# Substitutions at the interface between a nanobody and a Brevibacterium winged helix-turn-helix protein

The starting design is a nanobody that lays its CDR3 loop along a strand of the target, a winged helix-turn-helix DNA-binding protein from Brevibacterium. Every structure and binding outcome described here is computed rather than measured.

Target sequence: MTVASQHADRITMARRDAAEWVHRRGDGITRCTEQMSLLRVLAASVNEQWESDWTTKDLATAIGLSEEAVKHHLDVLGEQHAVYRFAINPDGQPASVPFTLNRFYPQRANVWGREPWLWR

Starting nanobody: QVQLVETGGGLVQAGGSLRLSCAASGNISSIVAMGWFRQAPGKQRELVAAITSDGSTQYADSVKGRFTISRDNTKGSVYLQMNSLKPEDTAVYYCAALVKRSPGLFIDYWGRGTQVTVSS

Modelled complex:
């Protein structure tokens, strides 16, 4: 088994788990059809840390919304503590800030208790 | 932009004490939490202590009762009082600040780190 093959398997499992999470938790997070579509697209594209690497422009194209509508929906999902964005000190601006699904929903992440920062 | 500068590291005997300081500068009004991480050689960086803007604190289990985090709200400074130091506390200690840019969007800023060495 290669390192690349182990990586691909872990991503496949993470996407399966994230899709199940949307199925199990999604109705508790939002009743908005467009927000549910965002959750499904993000879940289908996570890495093994439940981070999904999209621009808001590409996400808007993928679900057929304006970029402003996508930004609004992501803000609402952030206020619900369902979707976070964590950036590391950029040299100006980060090229991309991945979206992190809160697998512990409805628990809110404490300060640095989010999975990518607390190596468990 | 936020810049962080740590001071107060050094060499100390087991059972001794050190006080780490971190000065934040730049757009400090957007900081929602400050804290300390540490990294020992060959190990992953771990959260040691954090303090939110509302004064709530969080500690790693291994330092509870020995370390105290505090902040000076007027200066954007955070402090870590480390008592009853053990050789396993030996690490580079990093100051970190968490900035909320918008709902669900957080940016981490990191200092350069300060070495703490505890001899037995």
């Amino acid at each position: 088994m290669t390192v690349a093959s182990q990586h691909a398997d872990r991503i496949t499992m993470a996407r399966r788990d994230a899709a199940e999470w949307v199925h199990r938790r999604g109705d508790g997070i939002t009743r908005c059809t467009e927000q549910m579509s965002l959750l499904r697209v993000l879940a289908a594209s996570v890495n093994e840390q439940w981070e999904s690497d999209w621009t808001t422009k590409d996400l808007a194209t993928a679900i057929g919304l304006s970029e402003e509508a996508v930004k609004h929906h992501l803000d609402v999902l952030g206020e619900q503590h369902a979707v976070y964005r964590f950036a590391i000190n950029p040299d100006g601006q980060p090229a991309s800030v991945p979206f992190t699904l809160n697998r512990f929903y409805p628990q809110r992440a404490n300060v640095w208790g989010r999975e990518p920062w607390l190596w468990r | 932009q936020v810049q962080l500068v740590e001071t107060g590291g050094g060499l100390v005997q087991a059972g001794g004490s050190l006080r780490l300081s971190c000065a934040a500068s730049g757009n400090i009004s957007s900081i929602v939490a400050m804290g300390w991480f540490r990294q020992a050689p060959g190990k992953q960086r771990e959260l040691v202590a954090a303090i939110t803007s509302d004064g709530s604190t969080q500690y790693a289990d291994s330092v509870k009762g020995r370390f105290t985090i505090s902040r000076d709200n007027t200066k954007g400074s955070v402090y870590l009082q480390m008592n009853s130091l053990k050789p396993e506390d030996t690490a580079v200690y990093y100051c970190a600040a968490l900035v909320k840019r918008s709902p669900g969007l957080f940016i981490d800023y990191w200092g350069r780190g300060t070495q703490v060495t505890v001899s037995s």

Numbering is sequential along each chain and follows no antibody scheme. Binder residues G104, F106 and D108 form backbone hydrogen bonds with target R85, A87 and N89, while binder P103 rests against a helix. The target's W112, on a loop, sits among binder residues A33, F37, A50, A96, L98 and D108. This design serves as the first lead.

## 1. Positions 35 and 106

The first candidate combines G to F at position 35, which grazes target W112, with F to D at position 106, which lies against target Y84 and F86. Predicted binding is weaker, and no reliable pose emerges. Crowding near W112 or loss of aromatic packing could be responsible.

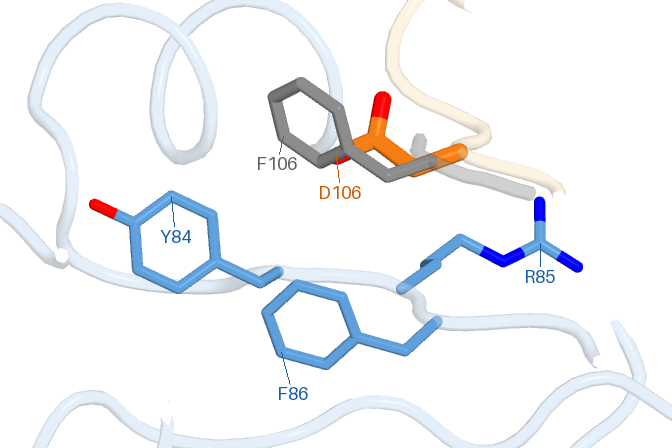
F to D at position 106, overlaid on the lead's pose near target Y84, R85 and F86, with the old side chain gray, the new orange and the target blue. Throughout, dashed lines are the polar contacts of just the one model drawn; the description keeps to bonds found in a majority of the models.

## 2. Positions 103 and 109

P to Y at position 103 alters the contact with target D75 and E79, and Y to N at position 109 alters that with target N89. The pair is predicted to destabilize the complex. Its placement is uncertain, but tyrosine may leave the loop more flexible than proline does.

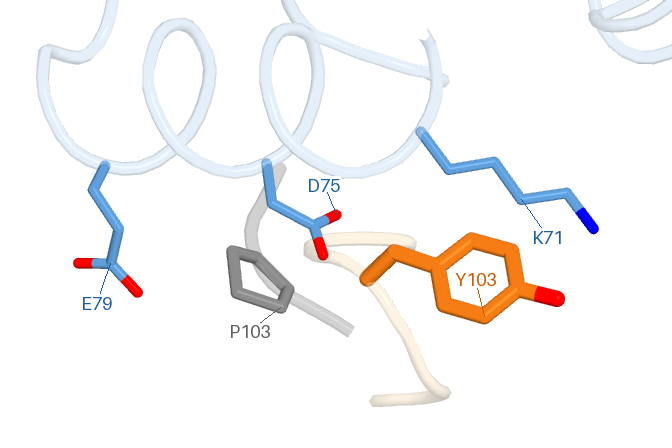
P to Y at position 103, overlaid on the lead's pose near target K71, D75 and E79.

## 3. Positions 103 and 109

The same contacts are varied by P to V at position 103 and Y to F at position 109. This candidate is a poorer predicted binder, with no dependable pose. Since phenylalanine preserves the ring, the missing proline is a plausible cause, though neither substitution is isolated.

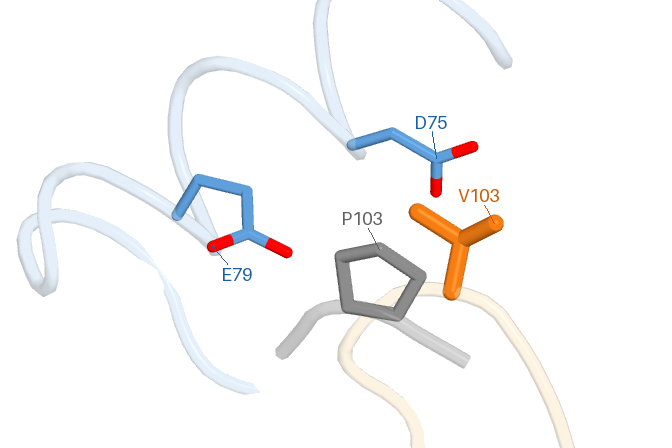
P to V at position 103, overlaid on the lead's pose near target D75 and E79.

## 4. Positions 105, 107 and 109

L to I at position 105, I to L at position 107 and Y to R at position 109 replace residues touching target R85, A87 and N89, respectively. Together they are predicted to be damaging. The geometry is unresolved; altered branching or the added charge may fit poorly along the strand.

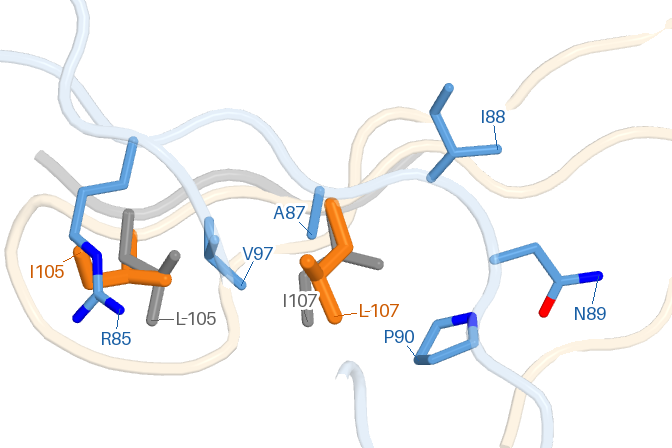
L to I at position 105 and I to L at position 107, overlaid on the lead's pose near target R85, A87 and V97.

## 5. Positions 52 and 102

T to S at position 52, which has no persistent contact, accompanies S to D at position 102, which brushes target D75. The candidate is expected to be a weaker binder. It cannot be placed reliably, although repulsion between the aspartates is conceivable.

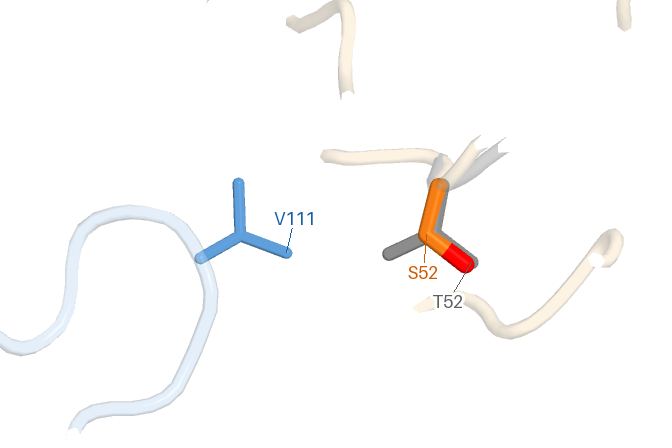
T to S at position 52, overlaid on the lead's pose near target V111.

## 6. Positions 56 and 58

In CDR2, S to R at position 56 changes a residue without a steady partner, and Q to D at position 58 changes one hydrogen-bonded to target N110. Predicted binding is stronger, and this becomes the current lead. Binder D58 now meets target W119 while R56 remains unengaged, which suggests, without isolating it, a contribution from position 58.

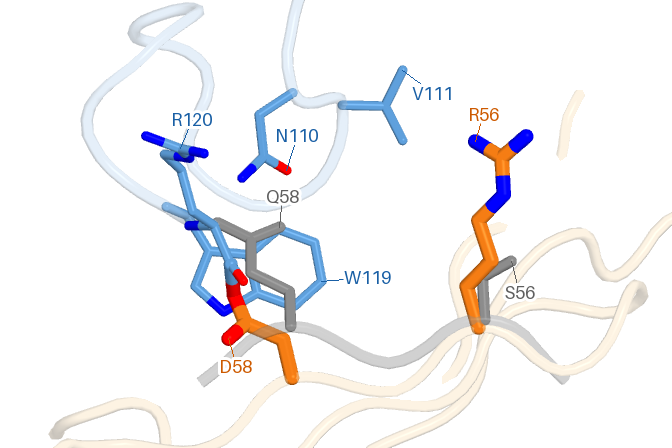
Q to D at position 58 and S to R at position 56, with target N110, W119 and R120.

## 7. Positions 103 and 104

P to E at position 103, against target D75 and E79, is paired with G to R at position 104, whose backbone bonds to target R85. The result is a far poorer predicted binder with no trustworthy pose. Glutamate may be repelled by the acidic helix, and arginine may lack room.

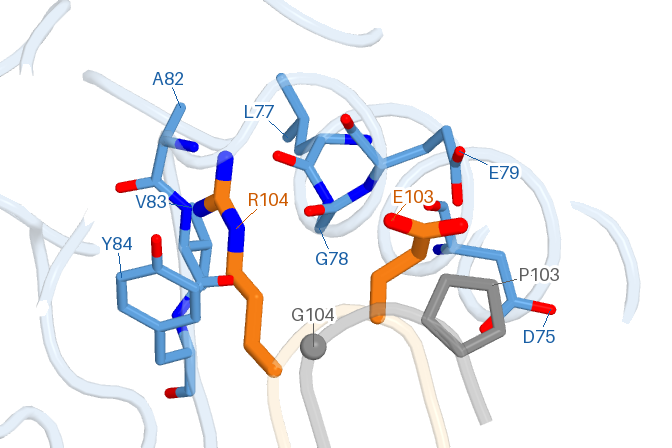
P to E at position 103 and G to R at position 104, overlaid on the lead's pose near target D75, E79 and Y84.

## 8. Positions 102 and 109

This candidate carries S to N at position 102, in light contact with target D75 and R85, and Y to T at position 109, against target N89. Predicted binding is weaker. The pose is uncertain, but threonine may be too short to replace the ring's packing.

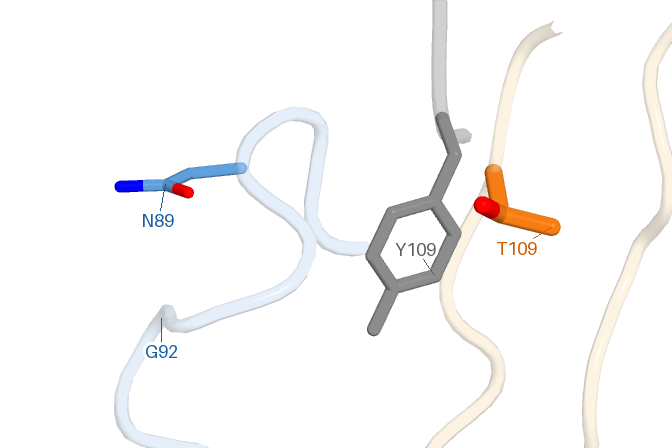
Y to T at position 109, with target N89 and G92.

## 9. Positions 58 and 105

D to E at position 58 and L to Y at position 105 change the residues touching target W119 and R85, respectively. They are predicted to stabilize the complex, and both are carried forward.

The pose shifts: binder E58 only grazes target V111, and binder Y105 lies against target R85. Binder I107 regains contact with target A87, while binder L98 loses target V111. An aromatic ring may suit arginine's flat, cationic group better than leucine does.

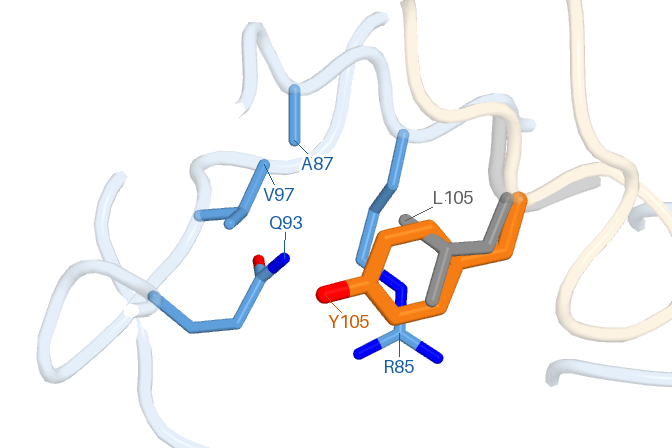
L to Y at position 105, with target R85, A87, Q93 and V97.

## 10. Position 105

Y to L at position 105 restores the original neighbor of target R85. The reversion is predicted to be strongly damaging. Leucine still touches R85, and binder A50 gains target V111, so the nature of the contact with R85 appears to matter more than its mere presence.

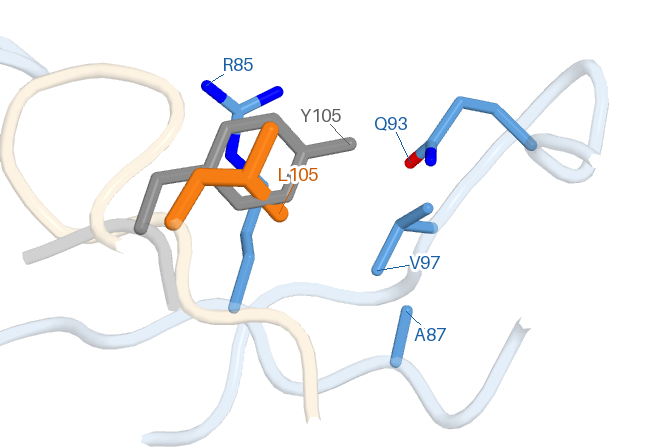
Y to L at position 105, with target R85, A87, Q93 and V97.

## 11. Positions 33 and 109

A to Y at position 33, against target W112, joins Y to T at position 109, against target N89. Predicted binding is much weaker, and the placement is unresolved. Tyrosine may fill space that W112 needs, compounding any cost at position 109.

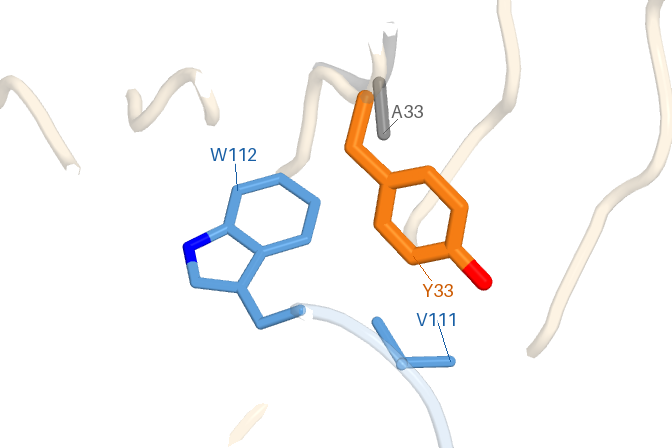
A to Y at position 33, overlaid on the lead's pose near target V111 and W112.

## 12. Positions 35 and 98

G to E at position 35 and L to Y at position 98 change a marginal and a close neighbor of target W112. The candidate is expected to be a much weaker binder. No reliable pose is found; extra bulk or a buried charge could exclude the tryptophan.

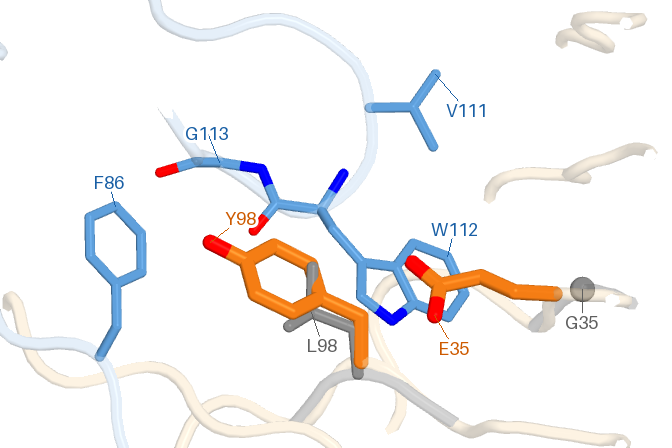
G to E at position 35 and L to Y at position 98, overlaid on the lead's pose near target F86, V111 and W112.

## 13. Positions 58 and 102

E to L at position 58, which skims target V111, comes with S to P at position 102, which skims target D75 and R85. They are predicted to destabilize the complex greatly, leaving no dependable pose. Such slight contacts do not explain the loss, although proline might distort CDR3.

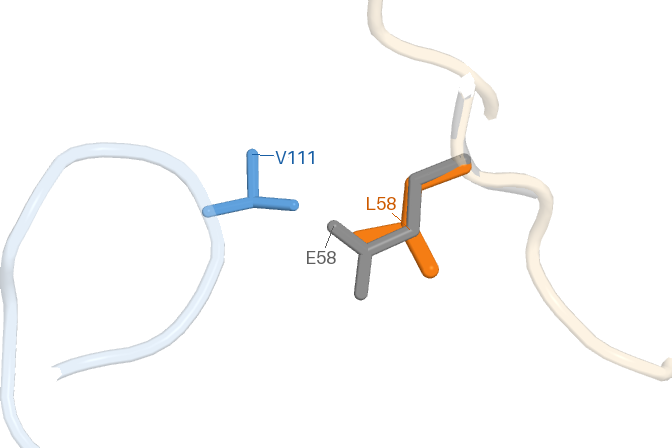
E to L at position 58, overlaid on the lead's pose near target V111.

## 14. Position 105

Y to Q at position 105 exchanges the ring beside target R85 for a flexible amide. This is a far poorer predicted binder, and its placement is uncertain. Neither glutamine nor leucine matches tyrosine, consistent with a preference for an aromatic surface.

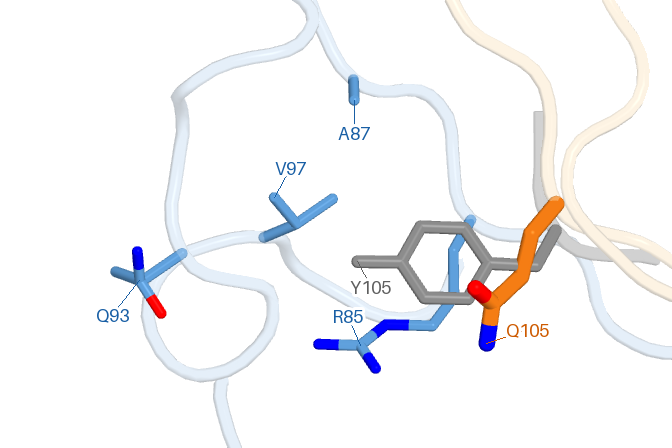
Y to Q at position 105, with target R85, A87, Q93 and V97.

## 15. Position 32

V to I at position 32 enlarges a CDR1 residue with no lasting target contact. The substitution is predicted to be advantageous and enters the current lead. Binder I32 reaches target W119 and binder L98 regains target V111, although binder R56 now approaches the like-charged target R120. The added hydrophobic packing probably outweighs that repulsion.

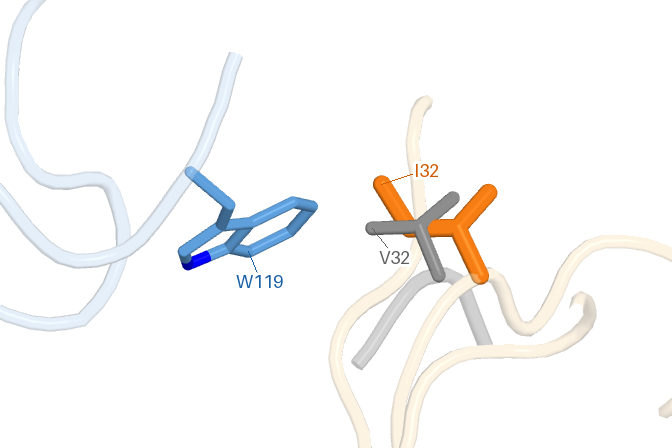
V to I at position 32, with target W119.

## 16. Positions 103 and 106

P to K at position 103, facing target D75 and E79, is combined with F to I at position 106, against target Y84 and F86. Predicted binding is much weaker, with no credible pose. A complementary charge apparently cannot offset losing the proline and the ring together.

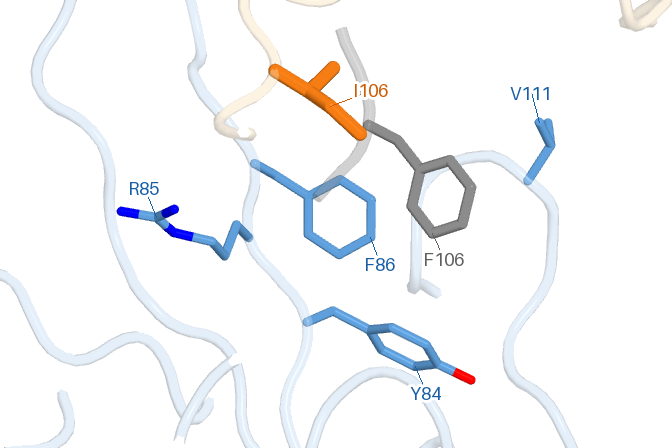
F to I at position 106, with target Y84, R85, F86 and V111.

## 17. Positions 104 and 108

G to S at position 104 and D to E at position 108 alter residues whose backbones pair with target R85, A87 and N89. The aspartate also touches target I88 and hydrogen-bonds to target W112. The candidate is expected to be a weaker binder.

The backbone pairing survives, binder S104 hydrogen-bonds to target D75, and binder E108 forms a salt bridge with target R114. The pose shifts, however: CDR2 gains contacts with target N110 and V111, while binder L98 and I107 lose target V111 and A87. The new polar bonds may not repay the disturbed CDR3 packing.

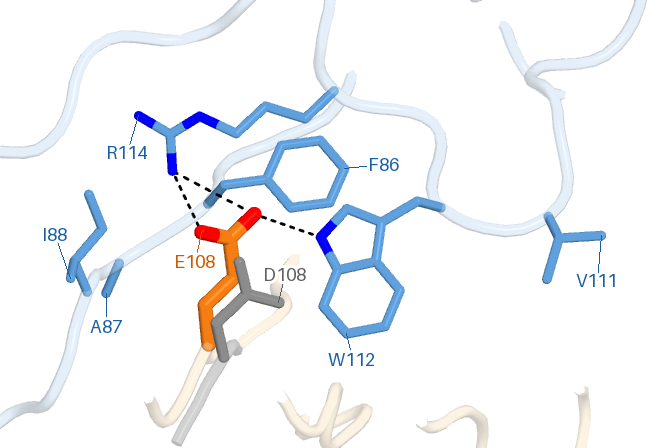
D to E at position 108, with target I88, W112 and R114.

## 18. Position 109

Y to H at position 109 changes the ring resting on target N89. It is predicted to be damaging. Histidine hydrogen-bonds to the N89 backbone, and binder R56 no longer lies near target R120, so tyrosine's broader packing surface seems to be worth more than both changes.

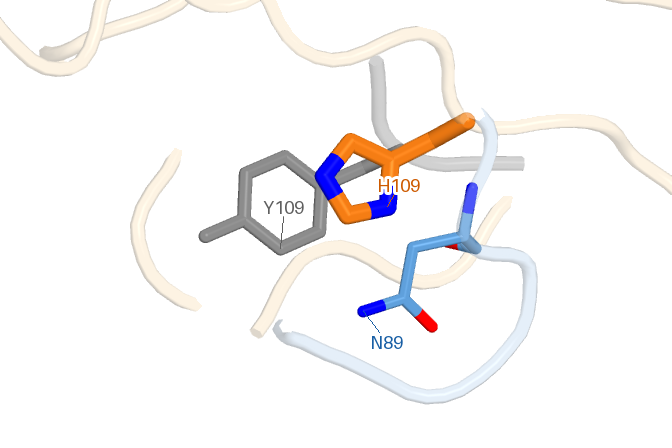
Y to H at position 109, with target N89.

## 19. Positions 56, 98 and 108

This candidate combines R to S at position 56, near target R120; L to A at position 98, against target V111, W112 and W119; and D to T at position 108, beside target I88 and hydrogen-bonded to W112. It is a better predicted binder and becomes the current lead.

Binder S56 has no steady contact, A98 still touches target V111 and W112, and T108 keeps the backbone pairing while lying against W112. Binder I32 gains target V111, and binder I107 loses target A87. Relieved repulsion and a roomier, less charged site for W112 may both help, but the substitutions cannot be credited separately.

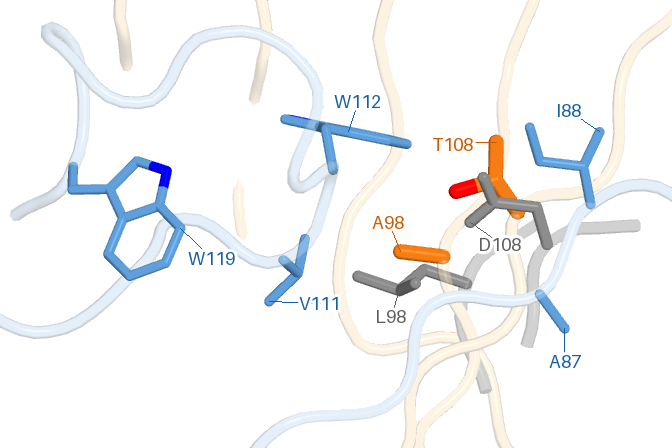
D to T at position 108 and L to A at position 98, with target A87, I88, V111, W112 and W119.

## The resulting design

Candidate 19 is the best overall, with far stronger predicted binding than the starting nanobody, from which it differs by I32, E58, A98, Y105 and T108. Its interface is modelled with confidence, although binder R45 lies near the like-charged target R114.

Final nanobody: QVQLVETGGGLVQAGGSLRLSCAASGNISSIIAMGWFRQAPGKQRELVAAITSDGSTEYADSVKGRFTISRDNTKGSVYLQMNSLKPEDTAVYYCAAAVKRSPGYFITYWGRGTQVTVSS

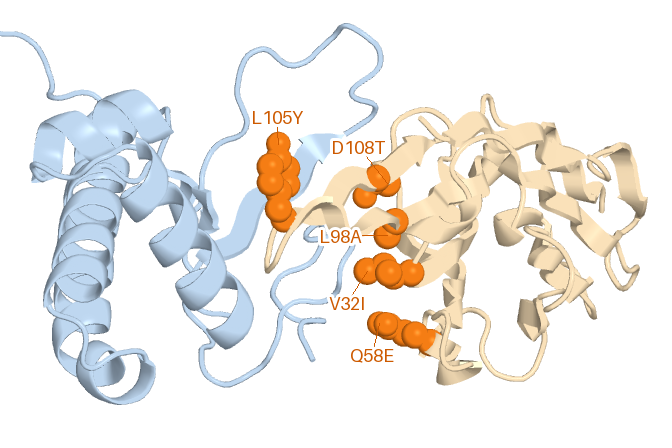
The final complex, with the target pale blue, the binder pale orange and side chains that differ from the start as orange spheres.

The predictions favor a CDR3 that pairs with the target backbone through positions 104, 106 and 108. Along this stretch they prefer tyrosine at 105 against target R85 and tyrosine at 109 by target N89 and P90, both supported by single substitutions. Proline at 103 against the acidic helix, glycine at 104 and phenylalanine at 106 against target Y84 and F86 also appear worth keeping, though that evidence comes from combined substitutions.

Around target V111 and W112, the predictions favor isoleucine at binder position 32 and compact, uncharged residues at 33, 35, 98 and 108, alongside framework F37. They disfavor adding bulk or charge to this pocket, removing the CDR3 aromatic rings, and trading established packing for extra polar bonds.